User: The target is a bacterial GYD domain-containing protein.

Target sequence: MAKYLFQSTYTTEGVRGLLDEGGSGRVTQTENLITRLGGRLESFYFAFGGADVYLIVDLPDNATAAAIALVATASGAVRTKTVVLLTPEEIDRAAQQKVSFRPPGAQ

Starting minibinder: SDDEELEREFGFSAKFAKKVRKVTRIFYETLGFSLSDEEVVELARAALQVAAENPPVYAPLAQ

Structure prediction before any mutation:
Amino acid sequence: MAKYLFQSTYTTEGVRGLLDEGGSGRVTQTENLITRLGGRLESFYFAFGGADVYLIVDLPDNATAAAIALVATASGAVRTKTVVLLTPEEIDRAAQQKVSFRPPGAQ
Amino acid sequence: SDDEELEREFGFSAKFAKKVRKVTRIFYETLGFSLSDEEVVELARAALQVAAENPPVYAPLAQ
Repeated sequence: MAKYLFQSTYTTEGVRGLLDEGGSGRVTQTENLITRLGGRLESFYFAFGGADVYLIVDLPDNATAAAIALVATASGAVRTKTVVLLTPEEIDRAAQQKVSFRPPGAQ
Repeated sequence: SDDEELEREFGFSAKFAKKVRKVTRIFYETLGFSLSDEEVVELARAALQVAAENPPVYAPLAQ
């Protein structure tokens, strides 16, 4: 499981779908999609002044996140930016790792 | 297979093409569509085309 932020902006076609479904309907559909893909929807907010939607999800891997972004974009409903998120604990582990490096051919 | 054909057409791995095809089916079925296998492949082709047109964003993730 990794954590992702999707920042989505509706196209004209996507706005028509949103008006038809409502905000609560969109959240329900998104949660159903994420769950069926083995993930969990952590948060979903509509916004003004940047992207139209900010959502945080847990997904099995980067390939799943990339596939969702591609399929959503190709549907014509949204343009989406995907950001891989790291927890503070993941940063702590990275900061504590020692890297032993011996270049190929070094004797 | 359809995933190997998509690999030849776009250069993404058959493994990633299979992931896109699975996500495509679930995406549209969640929206209430009932899709044949052929329709899923054509919609997955559209998604892979987006990746081919934007390779710096998607290429590292397509493995």

Model: All structures and binding effects discussed here are computed predictions, not measurements.

User: What happens on swapping binder phenylalanine 27 to leucine?

Model: Predicted binding is much weaker, so the starting design remains the incumbent. In the binder's second helix, Phe27 rests against target Leu33, Val71, Ala72 and Ser75. Leucine keeps only Val71 and Ala72, and binder Thr30 loses its hydrogen bond to target Arg36. Leucine seems too small to span this patch.

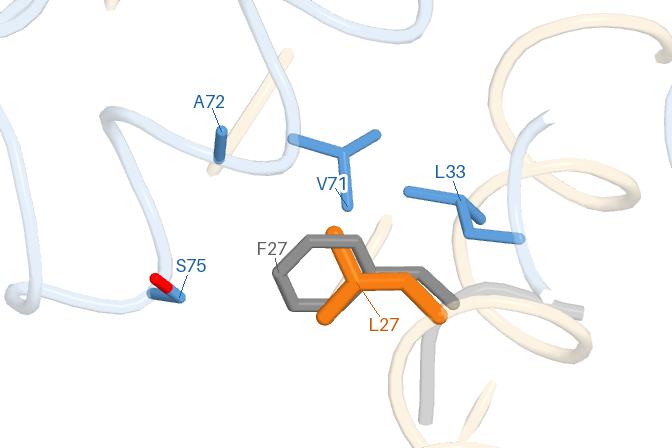
Phenylalanine 27 to leucine, with the old side chain gray, the new one orange, and target Leu33, Val71, Ala72 and Ser75 blue. Here and below, any dashes link polar atoms that lie close in one sampled model; the discussion ignores those that don't recur across predictions.

User: And threonine 24 to tryptophan?

Model: This design is predicted to bind far more weakly. Thr24, in the same helix, only grazes target Val71, and tryptophan leaves no reliable bound arrangement. There may be no room for its rings.

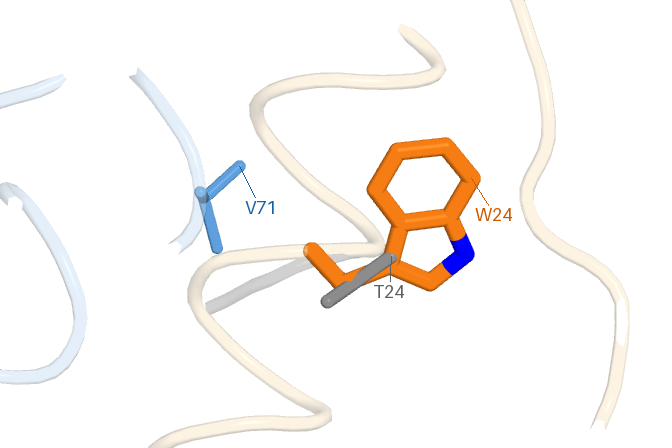
Threonine 24 to tryptophan, beside target Val71.

User: What about leucine 61 to phenylalanine?

Model: Predicted binding strengthens, making this the incumbent. In the binder's fourth helix, Leu61 meets target Asn62 and Ala66, whereas Phe61 meets Ala63 and Ala66. A flat ring plausibly covers those small alanines better.

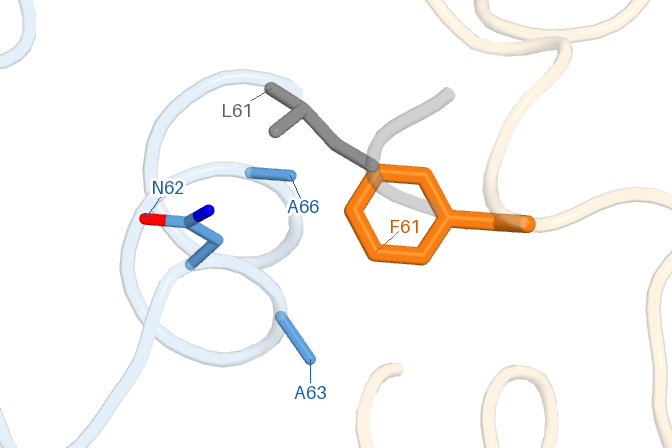
Leucine 61 to phenylalanine near target Asn62, Ala63 and Ala66, with the old binder laid onto the new pose.

User: Leucine 31 to lysine, together with alanine 51 to serine?

Model: The pair greatly weakens predicted binding. Binder Leu31 brushes target Gln29, and Ala51, in the binder's third helix, sits against target Leu70. The swapped design cannot be placed confidently. A hydroxyl may suit Leu70 poorly, but either swap could be responsible.

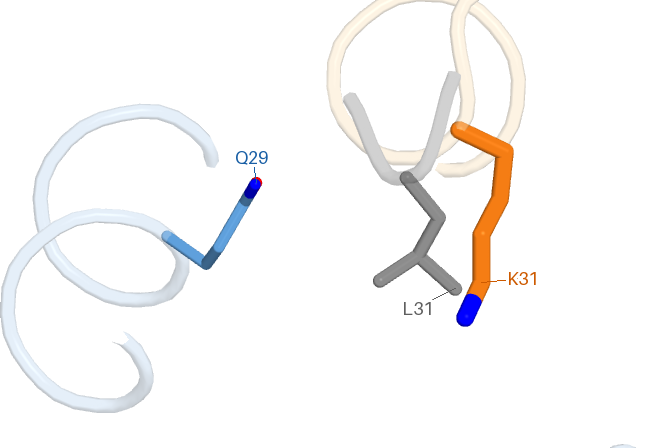
Leucine 31 to lysine near target Gln29, with the variant laid onto the earlier design's pose.

User: How does arginine 21 to lysine fare?

Model: It gives stronger predicted binding, so Lys21 joins Phe61 in the incumbent. Neither side chain at this second-helix position touches the target steadily, but binder Glu29 gains a salt bridge with target Arg36. The benefit is probably indirect.

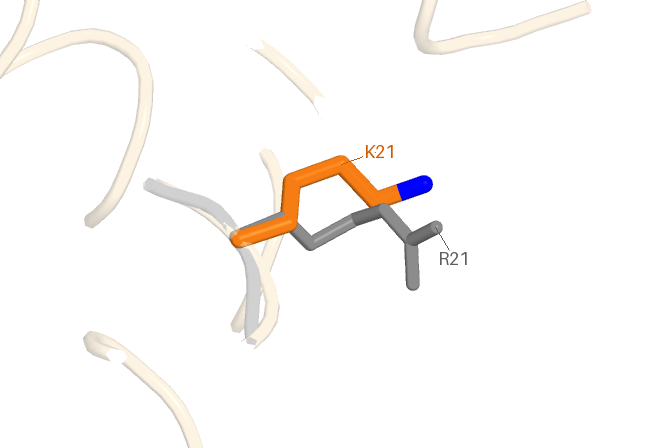
Arginine 21 to lysine, with no target residue close enough to draw.

User: Isoleucine 26 to valine?

Model: Predicted binding is essentially unchanged, and the incumbent keeps Ile26. Both side chains lie against target Arg36 and Leu37, and valine also meets Leu33. Either branched, nonpolar residue appears adequate.

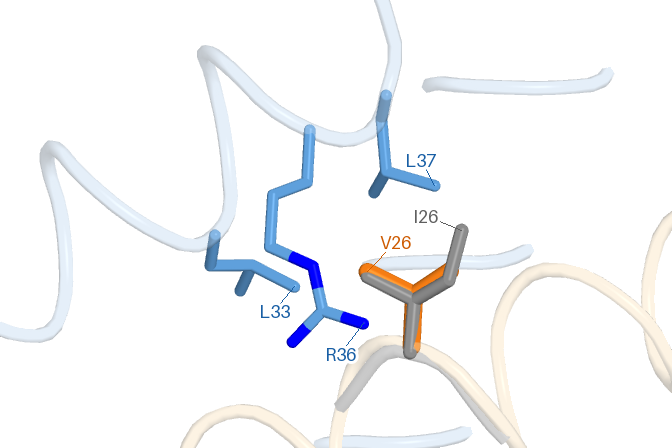
Isoleucine 26 to valine, with target Leu33, Arg36 and Leu37.

User: What about valine 50 to isoleucine, with phenylalanine 61 to leucine?

Model: Modelled binding is weaker, and neither swap is kept. In the third helix, Ile50 touches the same target residues as valine: Leu70, Thr73 and Ala74. Binder Phe61 by now reaches target Asn62, Ala63 and Ala66, while leucine retains just Asn62. Although binder Thr30 gains contact with target Gln29, losing the ring is the likely cost, given the earlier single swap at position 61.

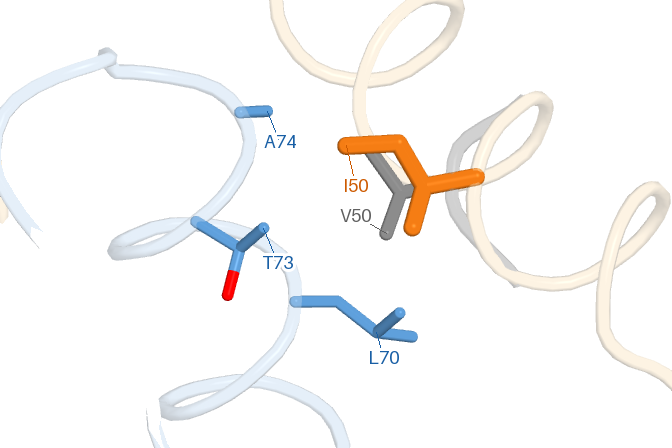
Valine 50 to isoleucine, with target Leu70, Thr73 and Ala74.

User: And valine 50 to isoleucine, with proline 55 to arginine?

Model: This combination is predicted to bind more strongly, and both swaps enter the incumbent. Ile50 again keeps valine's partners, and neither proline nor arginine at position 55, in the fourth helix, holds a steady target contact. The contacts don't explain the gain, and neither swap can be credited alone.

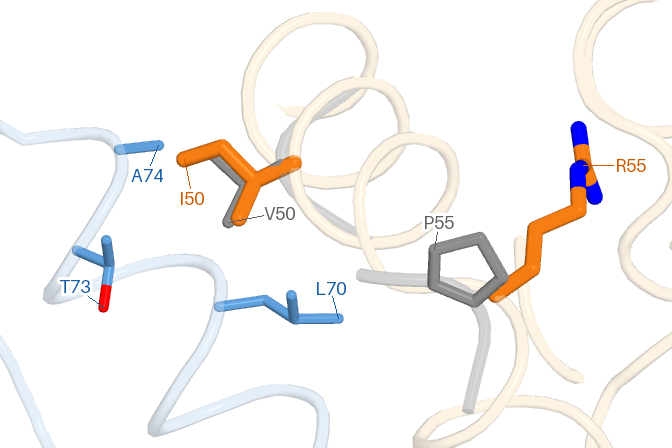
Valine 50 to isoleucine and proline 55 to arginine, with target Leu70, Thr73 and Ala74.

User: Phenylalanine 16 to isoleucine, plus alanine 46 to valine?

Model: Predicted binding becomes much weaker. Binder Phe16 covers target Ala63, Ala66 and Leu70, while binder Ala46 skims target Ala74. After the swaps, no dependable pose emerges. Losing the ring, crowding position 46, or both could account for it.

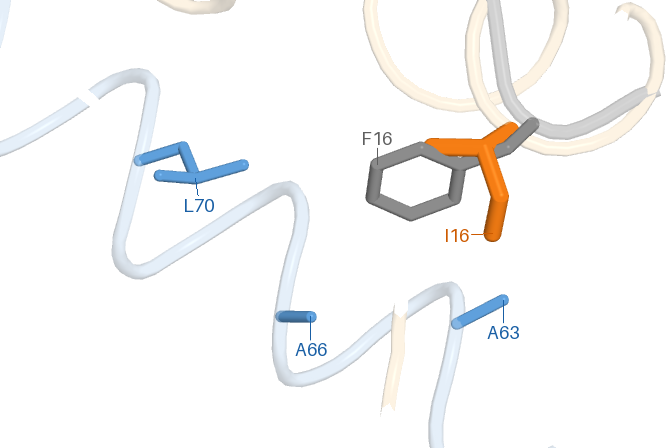
Phenylalanine 16 to isoleucine, with target Ala63, Ala66 and Leu70.

User: What does tyrosine 58 to leucine do?

Model: It sharply weakens predicted binding. From the fourth helix, Tyr58 lies across target Ala66 and Leu70, but leucine reaches only Leu70. Binder Phe61 also loses target Ala63 and Ala66, and binder Val20 loses target Ala67. The tyrosine may therefore help seat other interface residues.

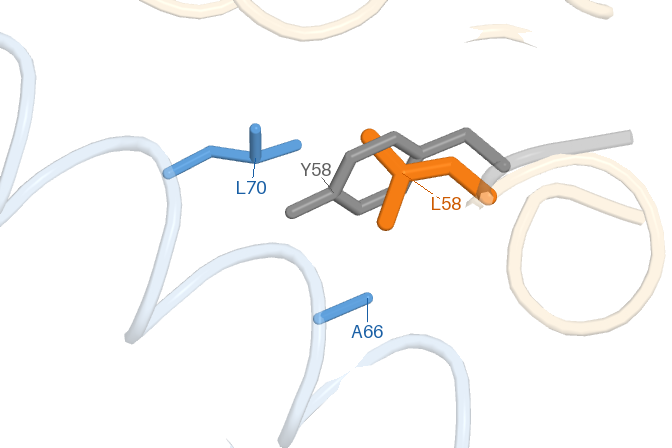
Tyrosine 58 to leucine, with target Ala66 and Leu70.

User: Tyrosine 28 to methionine?

Model: Binding is predicted to be far weaker. Tyr28, in the second helix, lightly touches target Val71 and Ser75. Methionine makes no lasting contact, and the incumbent's salt bridge from binder Lys19 to target Asp61 disappears. Such light contacts hardly explain so large a drop, so the ring may also support the binder's own shape.

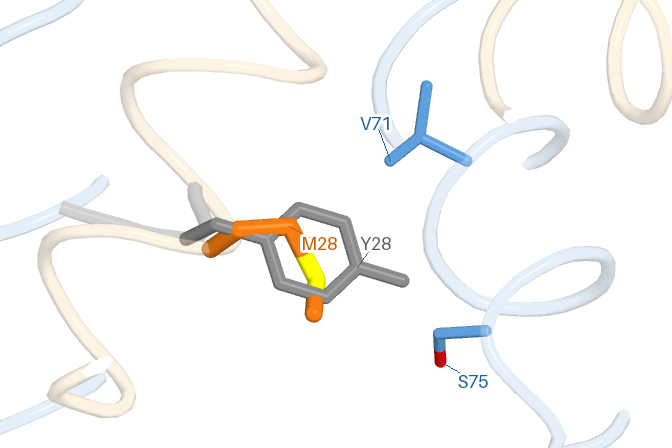
Tyrosine 28 to methionine, with target Val71 and Ser75.

User: How about leucine 31 to phenylalanine, with tyrosine 58 to phenylalanine?

Model: Together they weaken predicted binding. Binder Leu31 only brushes target Glu21 and Gln29, while Phe31 settles against Gln29. Binder Phe58 keeps target Ala66 and Leu70. However, binder Val20 parts from target Ala67, and binder Phe61 from target Ala63. The effects of the added bulk and the missing hydroxyl cannot be separated.

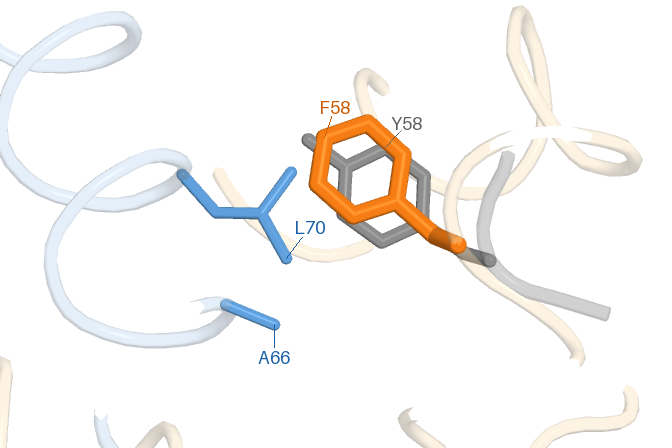
Tyrosine 58 to phenylalanine, with target Ala66 and Leu70.

User: Valine 23 to isoleucine?

Model: The prediction is weaker binding. Binder Val23 nestles among target Leu37, Ala67, Ile68 and Val71. Isoleucine keeps these and adds target Thr64, but its extra carbon may overfill a space that valine already fits.

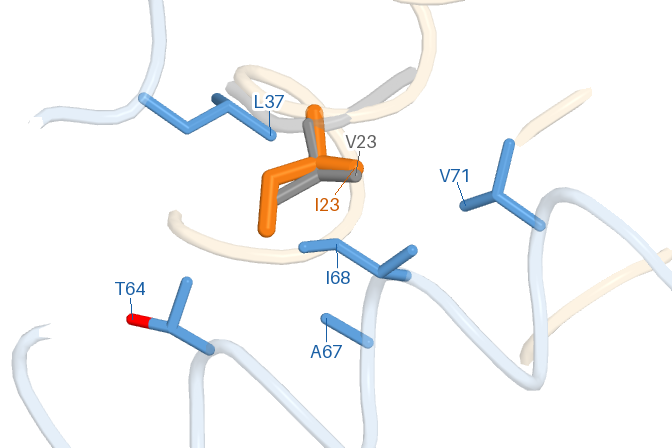
Valine 23 to isoleucine, with target Leu37, Thr64, Ala67, Ile68 and Val71.

User: Phenylalanine 27 to histidine, alongside alanine 46 to tryptophan?

Model: Predicted binding is far weaker than the incumbent's. Of the phenylalanine's target partners, His27 keeps only Val71. Trp46 turns a faint touch on target Ala74 into close contact and a hydrogen bond to its backbone. Binder Ile26 and Phe61 gain target Leu33 and Val84, respectively, but binder Val20, Thr30 and Ala47 lose target Ala67, Leu33 and Val71. Polar histidine plausibly suits this largely nonpolar patch poorly, though tryptophan may contribute.

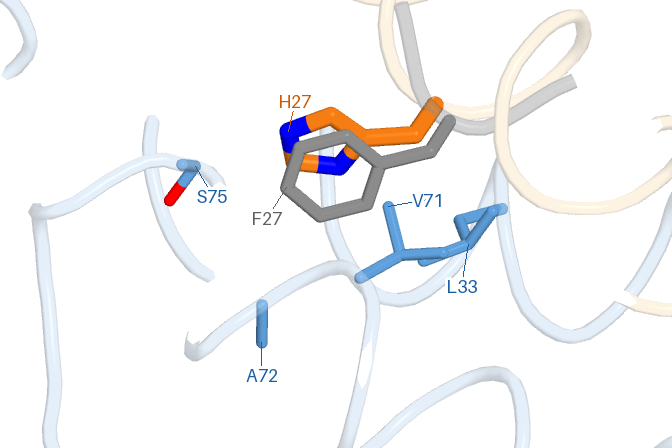
Phenylalanine 27 to histidine, with target Leu33, Val71, Ala72 and Ser75.

User: What about binder threonine 30 to methionine?

Model: Modelled binding weakens. Threonine touches target Asn32 and Leu33 and hydrogen-bonds to Arg36. Methionine keeps Leu33 and trades the others for target Gln29, through side-chain contact and a backbone hydrogen bond. Binder Ile26 gains target Leu33 and binder Tyr28 settles on target Ser75, but binder Lys19 loses target Asp61 and Ala63. The new contacts apparently don't repay the lost polar links.

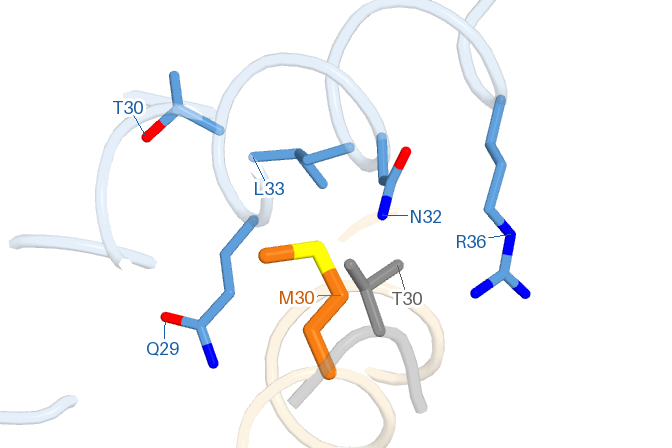
Binder threonine 30 to methionine, with target Gln29, Thr30, Asn32, Leu33 and Arg36.

User: Alanine 51 to glycine, with phenylalanine 61 to valine?

Model: Much weaker binding is predicted. Binder Gly51 scarcely reaches target Leu70, and Val61 holds none of the ring's contacts. Binder Ile50 and Tyr58 also lose Leu70, and Tyr58 loses target Ala66, although binder Phe16 gains target Ala67. Shrinking both side chains seems to loosen this whole side of the interface.

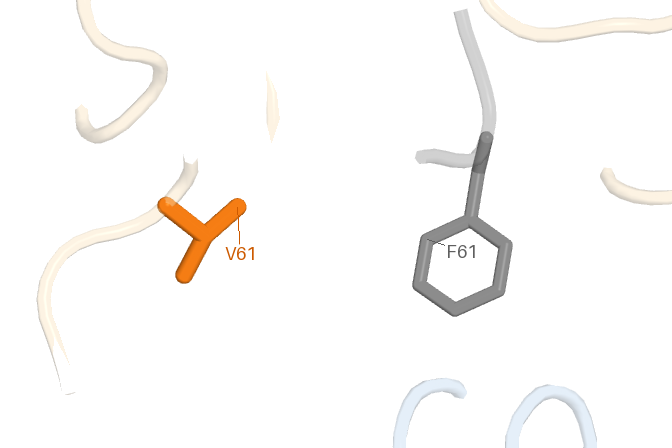
Phenylalanine 61 to valine, with the old binder laid onto the new pose and no target residue close enough to draw.

User: Threonine 24 to isoleucine?

Model: This swap greatly weakens predicted binding. Isoleucine presses on target Val71, which threonine only grazes, and binder Ile26 gains target Leu33. Yet binder Lys19 loses target Asp61 and Ala63, and binder Thr30 loses its hydrogen bond to target Arg36. The replacement may nudge the second helix out of position.

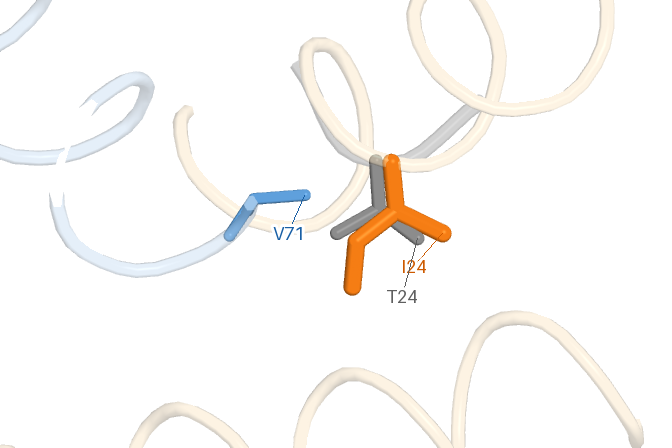
Threonine 24 to isoleucine, beside target Val71.

User: And threonine 24 to aspartate?

Model: Predicted binding is again far weaker, and threonine's light touch on target Val71 gives way to an uncertain pose. Since tryptophan, isoleucine and aspartate all fare poorly, this spot may tolerate neither extra bulk nor negative charge.

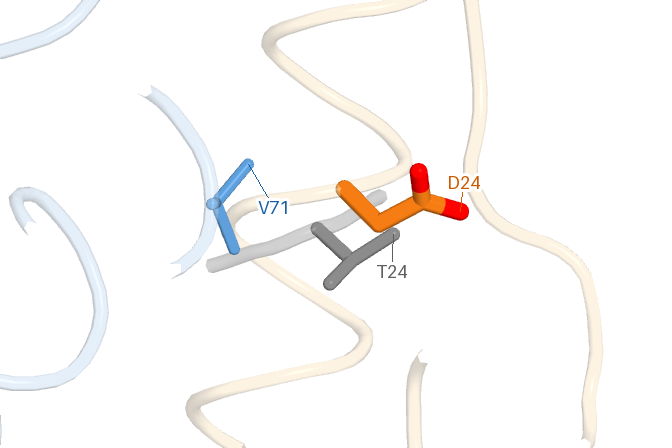
Threonine 24 to aspartate, beside target Val71.

User: Which design comes out best overall?

Model: The incumbent, carrying arginine 21 to lysine, valine 50 to isoleucine, proline 55 to arginine and leucine 61 to phenylalanine. Its predicted binding is much stronger than the starting design's, and its interface is modelled with confidence.

Final sequence: SDDEELEREFGFSAKFAKKVKKVTRIFYETLGFSLSDEEVVELARAALQIAAENRPVYAPFAQ

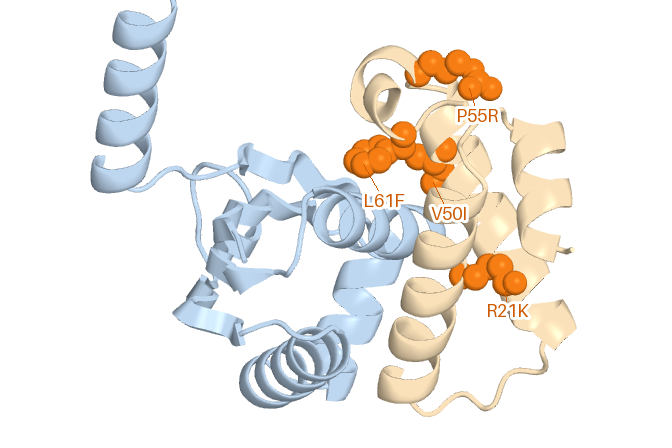
The whole final complex, with the target pale blue, the binder pale orange, and side chains that differ from the start as orange spheres.

User: So what does this target want from a binder?

Model: The predictions favor aromatic rings over its alanine-rich helical surface: binder Phe16, Tyr58 and Phe61 around target Ala63, Ala66 and Leu70, and binder Phe27 between target Leu33 and Val71. Between them, they favor closely fitted nonpolar side chains at binder Val20, Val23, Ala47, Ile50 and Ala51, with isoleucine or valine at position 26. Polar links complete the interface, from binder Lys19 to target Asp61 and Thr64, and from binder Thr30 to target Arg36.

Binder Lys21, Thr24 and Tyr28 are also favored despite little or no direct contact. The predictions argue against replacing the binder's rings at 27, 58 or 61 with leucine, enlarging positions 23 or 30, and putting bulk or negative charge at 24.